A phenylalanine, set on a helical face with acidic residues close by, is the most distinctive feature of this site on UPF0147 protein MMINT_16370. The binder is an antibody Fv. Every structure here is a model, and every verdict on binding is computed from such models rather than measured.

Target: MADNSNLKQIIDVLDQLADDTSVPRNIRRGANDAKDKLLKQDEALDVKAASAIFILDELANDPNIPLHGRTLIWNIISQLEMVK

Starting design: VH: EVQLQESGPSLVKPSQTLSLTCSVTGDSITNRGWSWIRKFPGNKLEYMGYIFTLGFTDYHPSLKSRISITRDTSKNQYYLQLNSVTTEDTATYYCASRSLTVWGAGTTVTVSS VL: DIVLTQSPATLSVTPGDSVSLSCRASQSIGDKLHWYQQKSHESPRLLIKYASELFSGIPSRFSGSGSGTDFTLSINSVETEDFGMYFCQQNYDLPLTFGGGTKLEIK

Numbering is sequential along each chain. Binder residues are marked VH or VL, and unmarked residues belong to the target. The phenylalanine is Phe54, with Asp57 and Glu58 a helical turn away. Each variant is built on and compared with the baseline, the best design so far.

## Variant 1

What do VH p.Gly33Val and p.Leu54Phe do together?

Prediction: They are strongly deleterious. In the baseline, VH Gly33 in CDR-H1 grazes target Asp57 and Asn61, while VH Leu54 in CDR-H2 rests against Trp74 and Ile77. The variant cannot be placed confidently. Both changes add bulk, so crowding is plausible, but neither can be singled out.

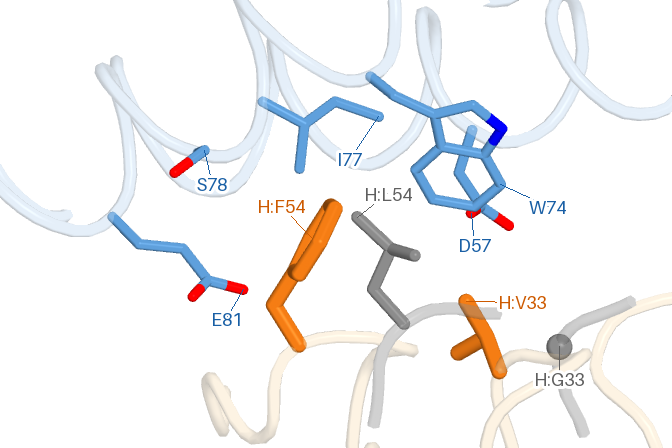
VH p.Leu54Phe and p.Gly33Val near target Asp57, Trp74 and Ile77, with old side chains gray, new ones orange and target residues blue. The close-ups each come from a single predicted structure, whose polar contacts are dashed; a bond that most other predictions lack is treated as absent in the text.

## Variant 2

Does removing a CDR-L2 charge with VL p.Glu53Gln matter?

Prediction: The change is neutral. Neither side chain keeps a steady contact with the target, which probably explains the indifference.

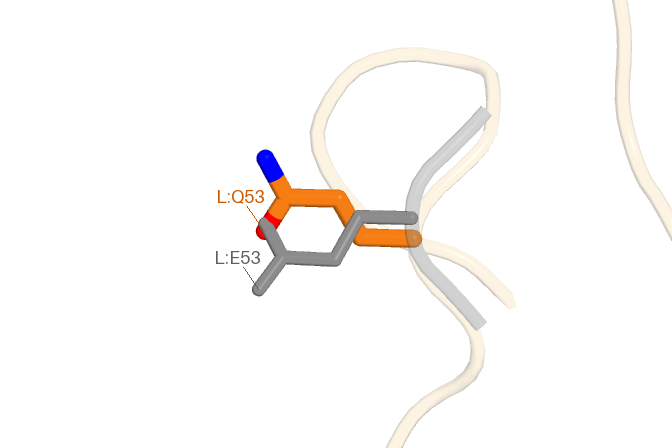
VL p.Glu53Gln, with no target residue close enough to draw.

## Variant 3

How do VH p.Asn31Leu and p.Leu54Met fare with VL p.Asn91Phe and p.Tyr92Asp?

Prediction: This is expected to be a weaker binder. VH Leu31 retains the backbone hydrogen bond to Asn61, VH Met54 still meets Trp74 and Ile77, and VL Phe91 only brushes Phe54, as before. VL Asp92 keeps a backbone hydrogen bond to Lys37 and adds a salt bridge. These contacts do not explain the decline.

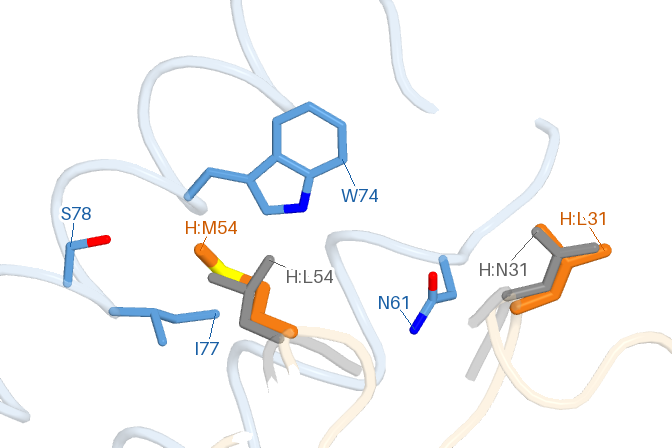
VH p.Leu54Met and p.Asn31Leu near target Asn61, Trp74 and Ile77.

## Variant 4

What follows from two aromatic changes in CDR-H1, VH p.Asn31Phe and p.Gly33Tyr?

Prediction: Binding is predicted to diminish sharply. VH Asn31 originally bonds to Asn61 through its backbone, and no reliable complex emerges with the rings installed. A tyrosine may not fit where glycine lies so near the target, though the changes are not separated.

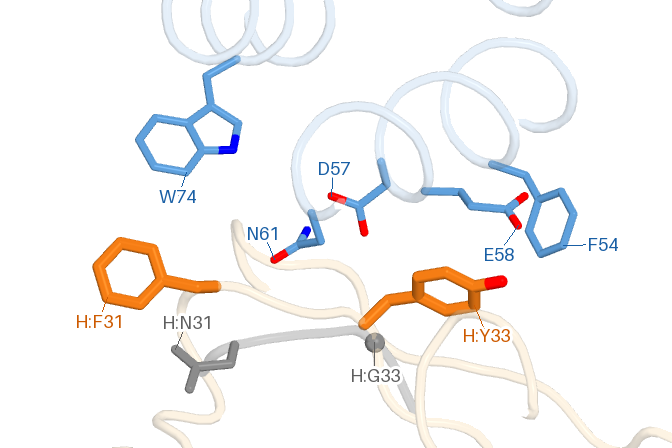
VH p.Gly33Tyr and p.Asn31Phe near target Asp57, Glu58 and Asn61.

## Variant 5

What is the effect of VH p.Gly33Asp alone?

Prediction: It scores far below the baseline. This single change is enough to leave the binding mode uncertain. Repulsion from target Asp57 could contribute, but the uncharged replacements also appear in much poorer variants, so lack of room is the likelier shared cause.

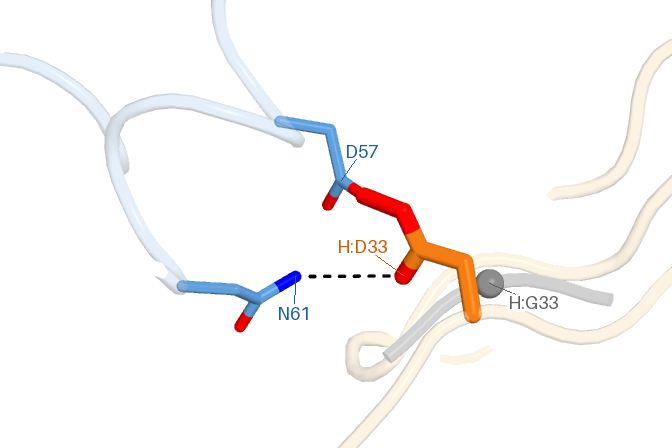
VH p.Gly33Asp beside target Asp57 and Asn61.

## Variant 6

What happens when VH p.Tyr50Arg, p.Phe52Tyr and p.Phe56Ser join VL p.Leu94Ile?

Prediction: The combination is deleterious. In the baseline, VH Tyr50, VH Phe52 and VL Leu94 surround target Phe54, while VH Phe56 covers Ile77 and Glu81. The variant has no dependable pose. Making CDR-H2 more polar may spoil its fit against this largely nonpolar surface.

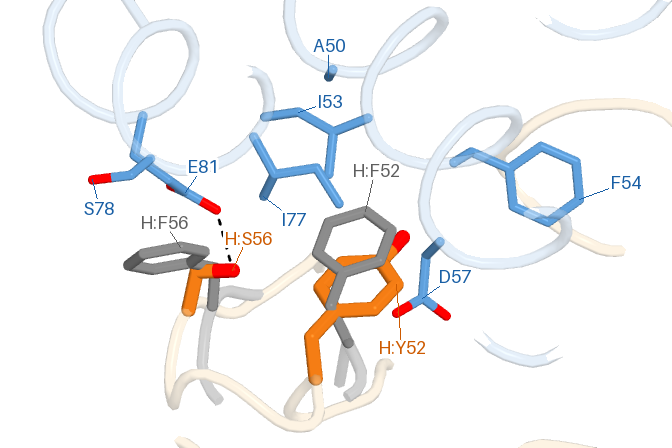
VH p.Phe52Tyr and p.Phe56Ser near target Ile53, Phe54, Ile77 and Glu81.

## Variant 7

How does VL p.Asn91Ile, in CDR-L3, compare?

Prediction: It scores level with the baseline. Isoleucine, like asparagine, only skims Phe54, so its extra hydrophobicity apparently finds little use.

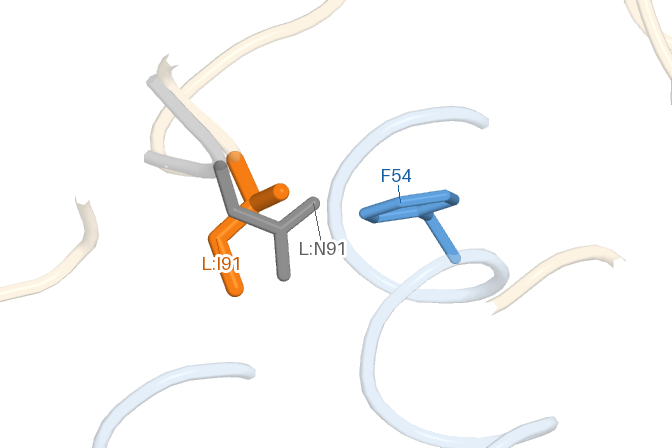
VL p.Asn91Ile near target Phe54.

## Variant 8

What comes of pairing VH p.Tyr50Asn with VL p.Leu94Ile?

Prediction: Expected binding is about unchanged. VH Asn50 gives up the tyrosine's contact with Phe54 and hydrogen bond to Asp57. VL Ile94 keeps Ala50 and Phe54 and also reaches Ser51. Either the tyrosine is dispensable or the isoleucine makes up for it.

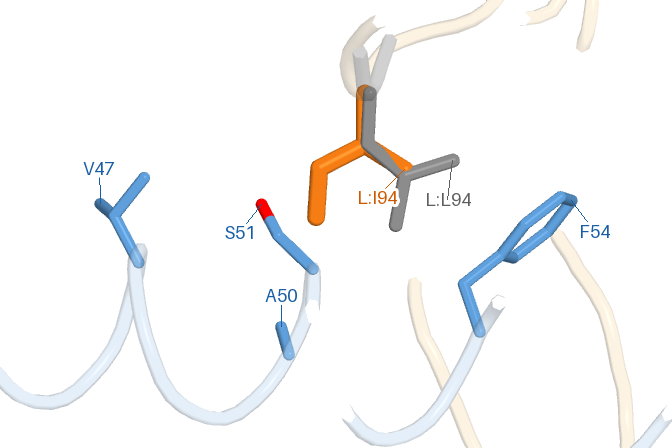
VL p.Leu94Ile near target Ala50, Ser51 and Phe54.

## Variant 9

What does VL p.Leu96Phe do opposite the target's phenylalanine?

Prediction: It diminishes predicted binding. Both the old and new CDR-L3 side chains lie against Phe54, so the contacts alone give no reason. The larger, more rigid ring may fit the space less well than leucine.

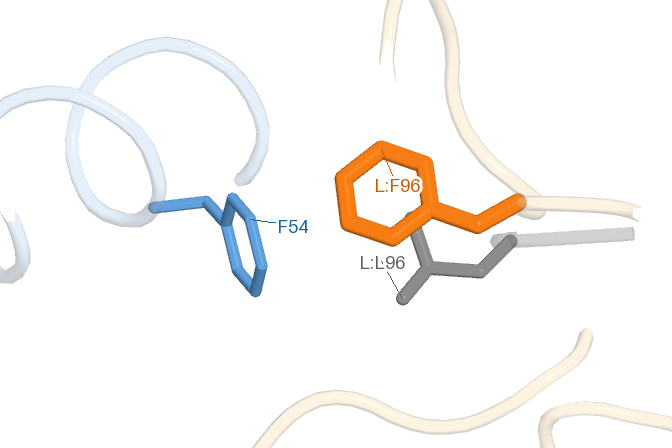
VL p.Leu96Phe against target Phe54.

## Variant 10

What results from VH p.Phe52Lys, p.Thr53Leu, p.Phe56Lys and p.Arg98Lys?

Prediction: A much weaker binder is expected, and no trustworthy pose is found. In the baseline, VH Thr53 hydrogen-bonds to Asp57 and Asn61, while VH Arg98 in CDR-H3 bonds to the Phe54 backbone and pairs with Glu58. Disturbing both while swapping two rings for charged side chains probably upsets polar and nonpolar contacts alike.

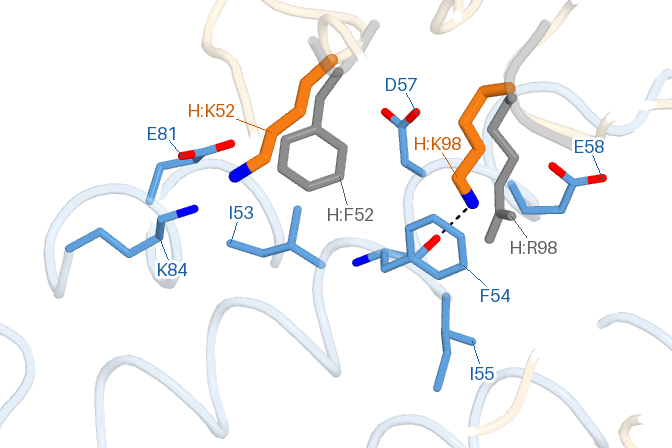
VH p.Arg98Lys and p.Phe52Lys near target Ile53, Phe54, Asp57 and Glu58.

## Variant 11

Where do VH p.Arg32Asn, p.Thr53Leu and p.Leu54Phe, with VL p.Leu94Val, rank?

Prediction: They score below the baseline. VH Leu53 trades the threonine's bonds to Asp57 and Asn61 for contact with Trp74 and Ile77, and VH Phe54 shifts toward Ser78 and Glu81. Both make backbone bonds to Glu81. VL Val94 additionally reaches Val47, while VH Asn32 stays marginal. VH Arg98 loses its bond to the target backbone. The loop appears to slide, with new contacts that may not repay the old.

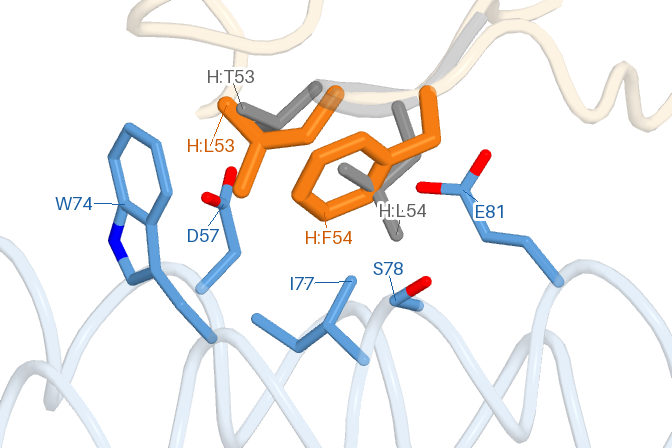
VH p.Leu54Phe and p.Thr53Leu near target Asp57, Trp74, Ile77 and Glu81, with the old binder laid onto the new pose.

## Variant 12

How does VH p.Leu54Glu combine with VL p.Leu96Phe?

Prediction: The pair is severely deleterious. Modeling no longer settles on a complex. The VL change is unfavorable alone, and the steeper fall here suggests an added cost for putting a charge against nonpolar Trp74 and Ile77.

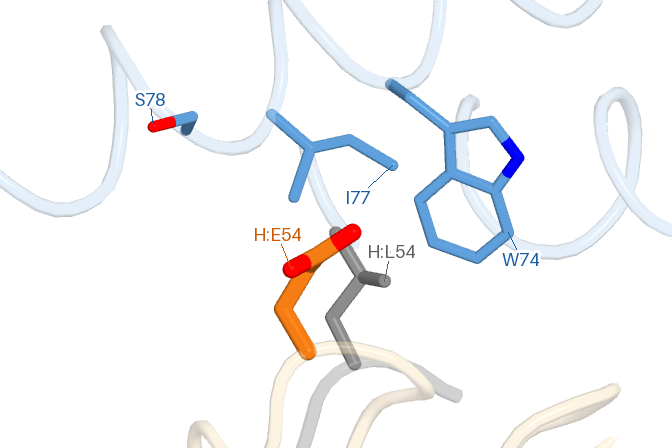
VH p.Leu54Glu near target Trp74, Ile77 and Ser78.

## Variant 13

What does VH p.Phe52Leu do in the middle of the interface?

Prediction: It boosts predicted binding and becomes the baseline. Leucine retains the ring's contacts with Ile53, Phe54 and Asp57. VH Phe56 leaves Ile77 and gains Ala50 and Ile53, VL Leu94 loses Ala50, and VL Asp31 forms a salt bridge with Arg29. The smaller hydrophobic side chain may let its neighbors settle more closely.

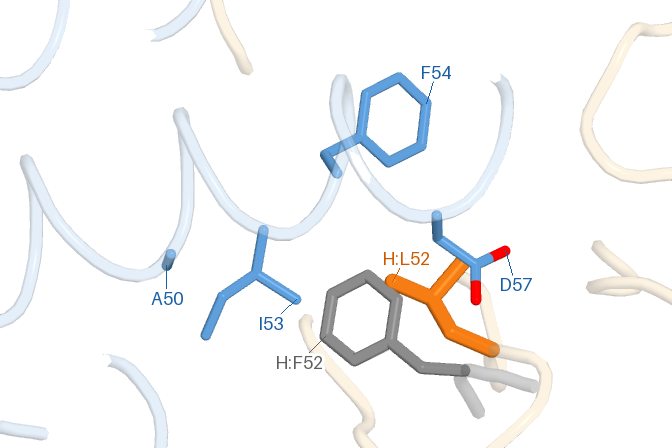
VH p.Phe52Leu against target Ile53, Phe54 and Asp57.

## Variant 14

What is the effect of VH p.Arg98Tyr in CDR-H3?

Prediction: The change is deleterious. Tyrosine lies along Phe54, Asp57 and Glu58 and bonds to the Glu58 backbone, but the arginine's salt bridge and bond to the Phe54 backbone disappear. VH Leu52 also loses Phe54, although VL Leu94 regains Ala50. This acidic patch seems better served by a positive charge.

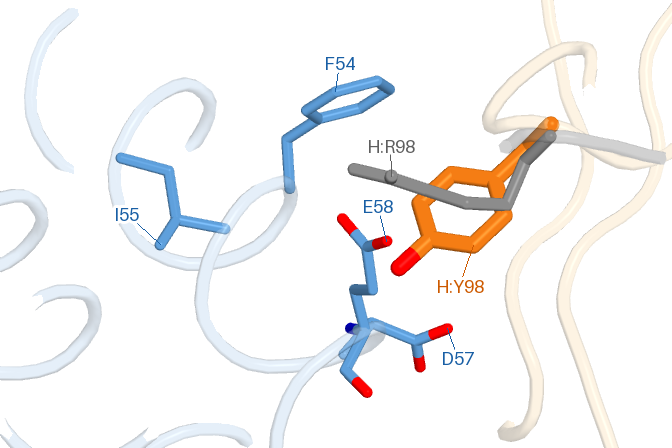
VH p.Arg98Tyr near target Phe54, Asp57 and Glu58.

## Variant 15

How do two added acids, VH p.Thr101Glu and VL p.Tyr92Glu, fare?

Prediction: They score above the baseline, and both are carried forward. VL Glu92 keeps the backbone bond to Lys37 and adds a salt bridge. VH Glu101, like the threonine, has no steady target contact, but VH Arg98 switches from Glu58 to Asp57, and VL Leu94 returns to Ala50. Pairing with Lys37 may help, yet it is not isolated, and a similar bridge appears in the poorer variant 3.

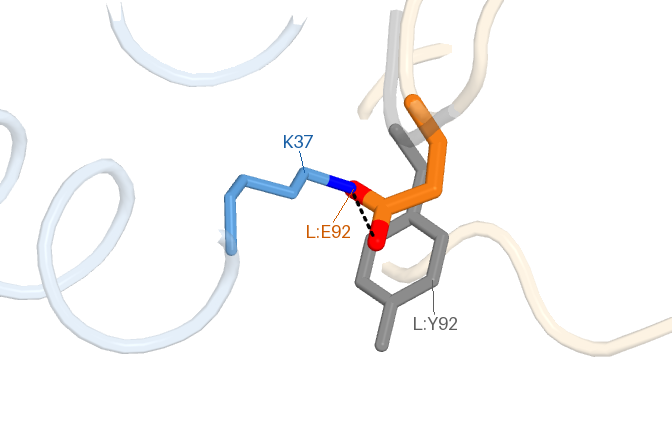
VL p.Tyr92Glu beside target Lys37.

## Variant 16

What follows from VH p.Gly33Leu, p.Leu52Pro and p.Phe56Trp with VL p.Asp93Gly?

Prediction: Expected binding falls far below the baseline. VH Leu33 presses against Asp57 and Asn61, while VH Pro52 loses Ile53 and Phe54. VH Trp56 hydrogen-bonds to Glu81 but leaves Ala50 and Ile53. VL Gly93 gives up salt bridges to Lys37 and Lys40, and VH Arg98 swings back to Glu58. Lost nonpolar contact and crowding at VH position 33 are both plausible causes.

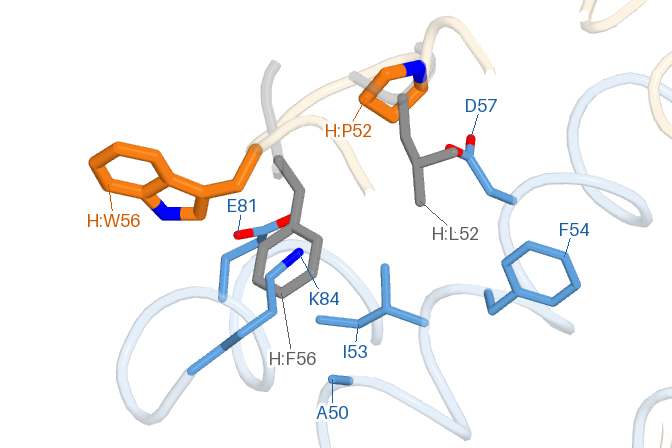
VH p.Phe56Trp and p.Leu52Pro near target Ala50, Ile53, Phe54 and Glu81.

## Variant 17

What happens when VH p.Asn31Ser accompanies VL p.Glu53Gln, p.Asn91Ser and p.Asp93Asn?

Prediction: The set is beneficial and becomes the baseline. VL Asn93 replaces the aspartate's salt bridges with a hydrogen bond to Lys37. VH Ser31 remains marginal at Asn61, VL Gln53 still has no steady partner, and VL Ser91 withdraws from Phe54. Elsewhere, VH Ser99 and VL Tyr50 gain hydrogen bonds to Glu58, and VL Leu94 reaches Ser51. The benefit may be indirect, and no single change can claim it.

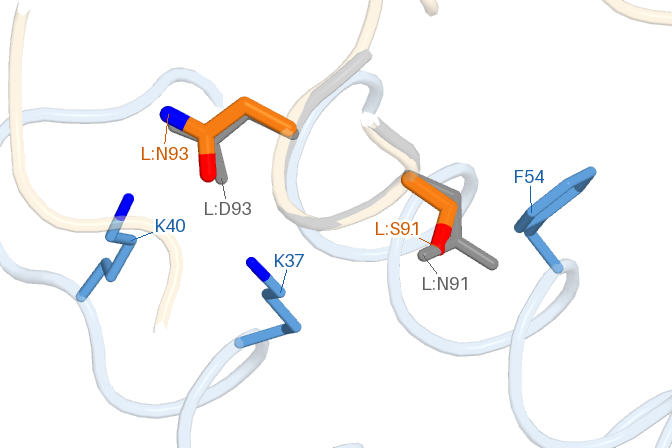
VL p.Asp93Asn and p.Asn91Ser near target Lys37, Lys40 and Phe54.

## The resulting design

Variant 17 is the best overall, with a confidently modeled interface and much stronger predicted binding than the start. It carries VH p.Asn31Ser, p.Phe52Leu and p.Thr101Glu, plus VL p.Glu53Gln, p.Asn91Ser, p.Tyr92Glu and p.Asp93Asn.

Final design: VH: EVQLQESGPSLVKPSQTLSLTCSVTGDSITSRGWSWIRKFPGNKLEYMGYILTLGFTDYHPSLKSRISITRDTSKNQYYLQLNSVTTEDTATYYCASRSLEVWGAGTTVTVSS VL: DIVLTQSPATLSVTPGDSVSLSCRASQSIGDKLHWYQQKSHESPRLLIKYASQLFSGIPSRFSGSGSGTDFTLSINSVETEDFGMYFCQQSENLPLTFGGGTKLEIK

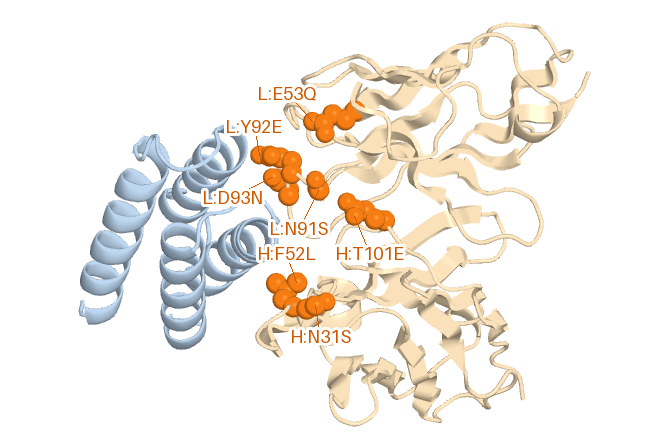
The whole final complex, with the target pale blue, the binder pale orange and side chains that differ from the start as orange spheres.

## What this target wants

The predictions favor moderate-sized hydrophobic side chains around target Phe54: leucine beats phenylalanine at both VH 52 and VL 96. VH Leu54 covers Trp74 and Ile77, VH Phe56 spans Ala50, Ile53, Glu81 and Lys84, and VL Leu94 meets Ala50 and Ser51. These nonpolar side chains appear worth keeping, though their replacements are tested only in combinations.

At Asp57, Glu58 and Asn61, the models favor positive charge and hydrogen-bond donors, supplied by VH Arg98, VH Thr53, VH Ser99 and VL Tyr50. Toward the edge, VL Lys32 pairs with Asp33, while VL Glu92 and VL Asn93 engage Lys37. A salt bridge from VL 93 appears optional, and VL 53 and VL 91 tolerate some variation.

The predictions argue against any of the tested replacements for VH Gly33, against exchanging VH Arg98 for tyrosine, and, less directly, against charges on the hydrophobic positions of CDR-H2.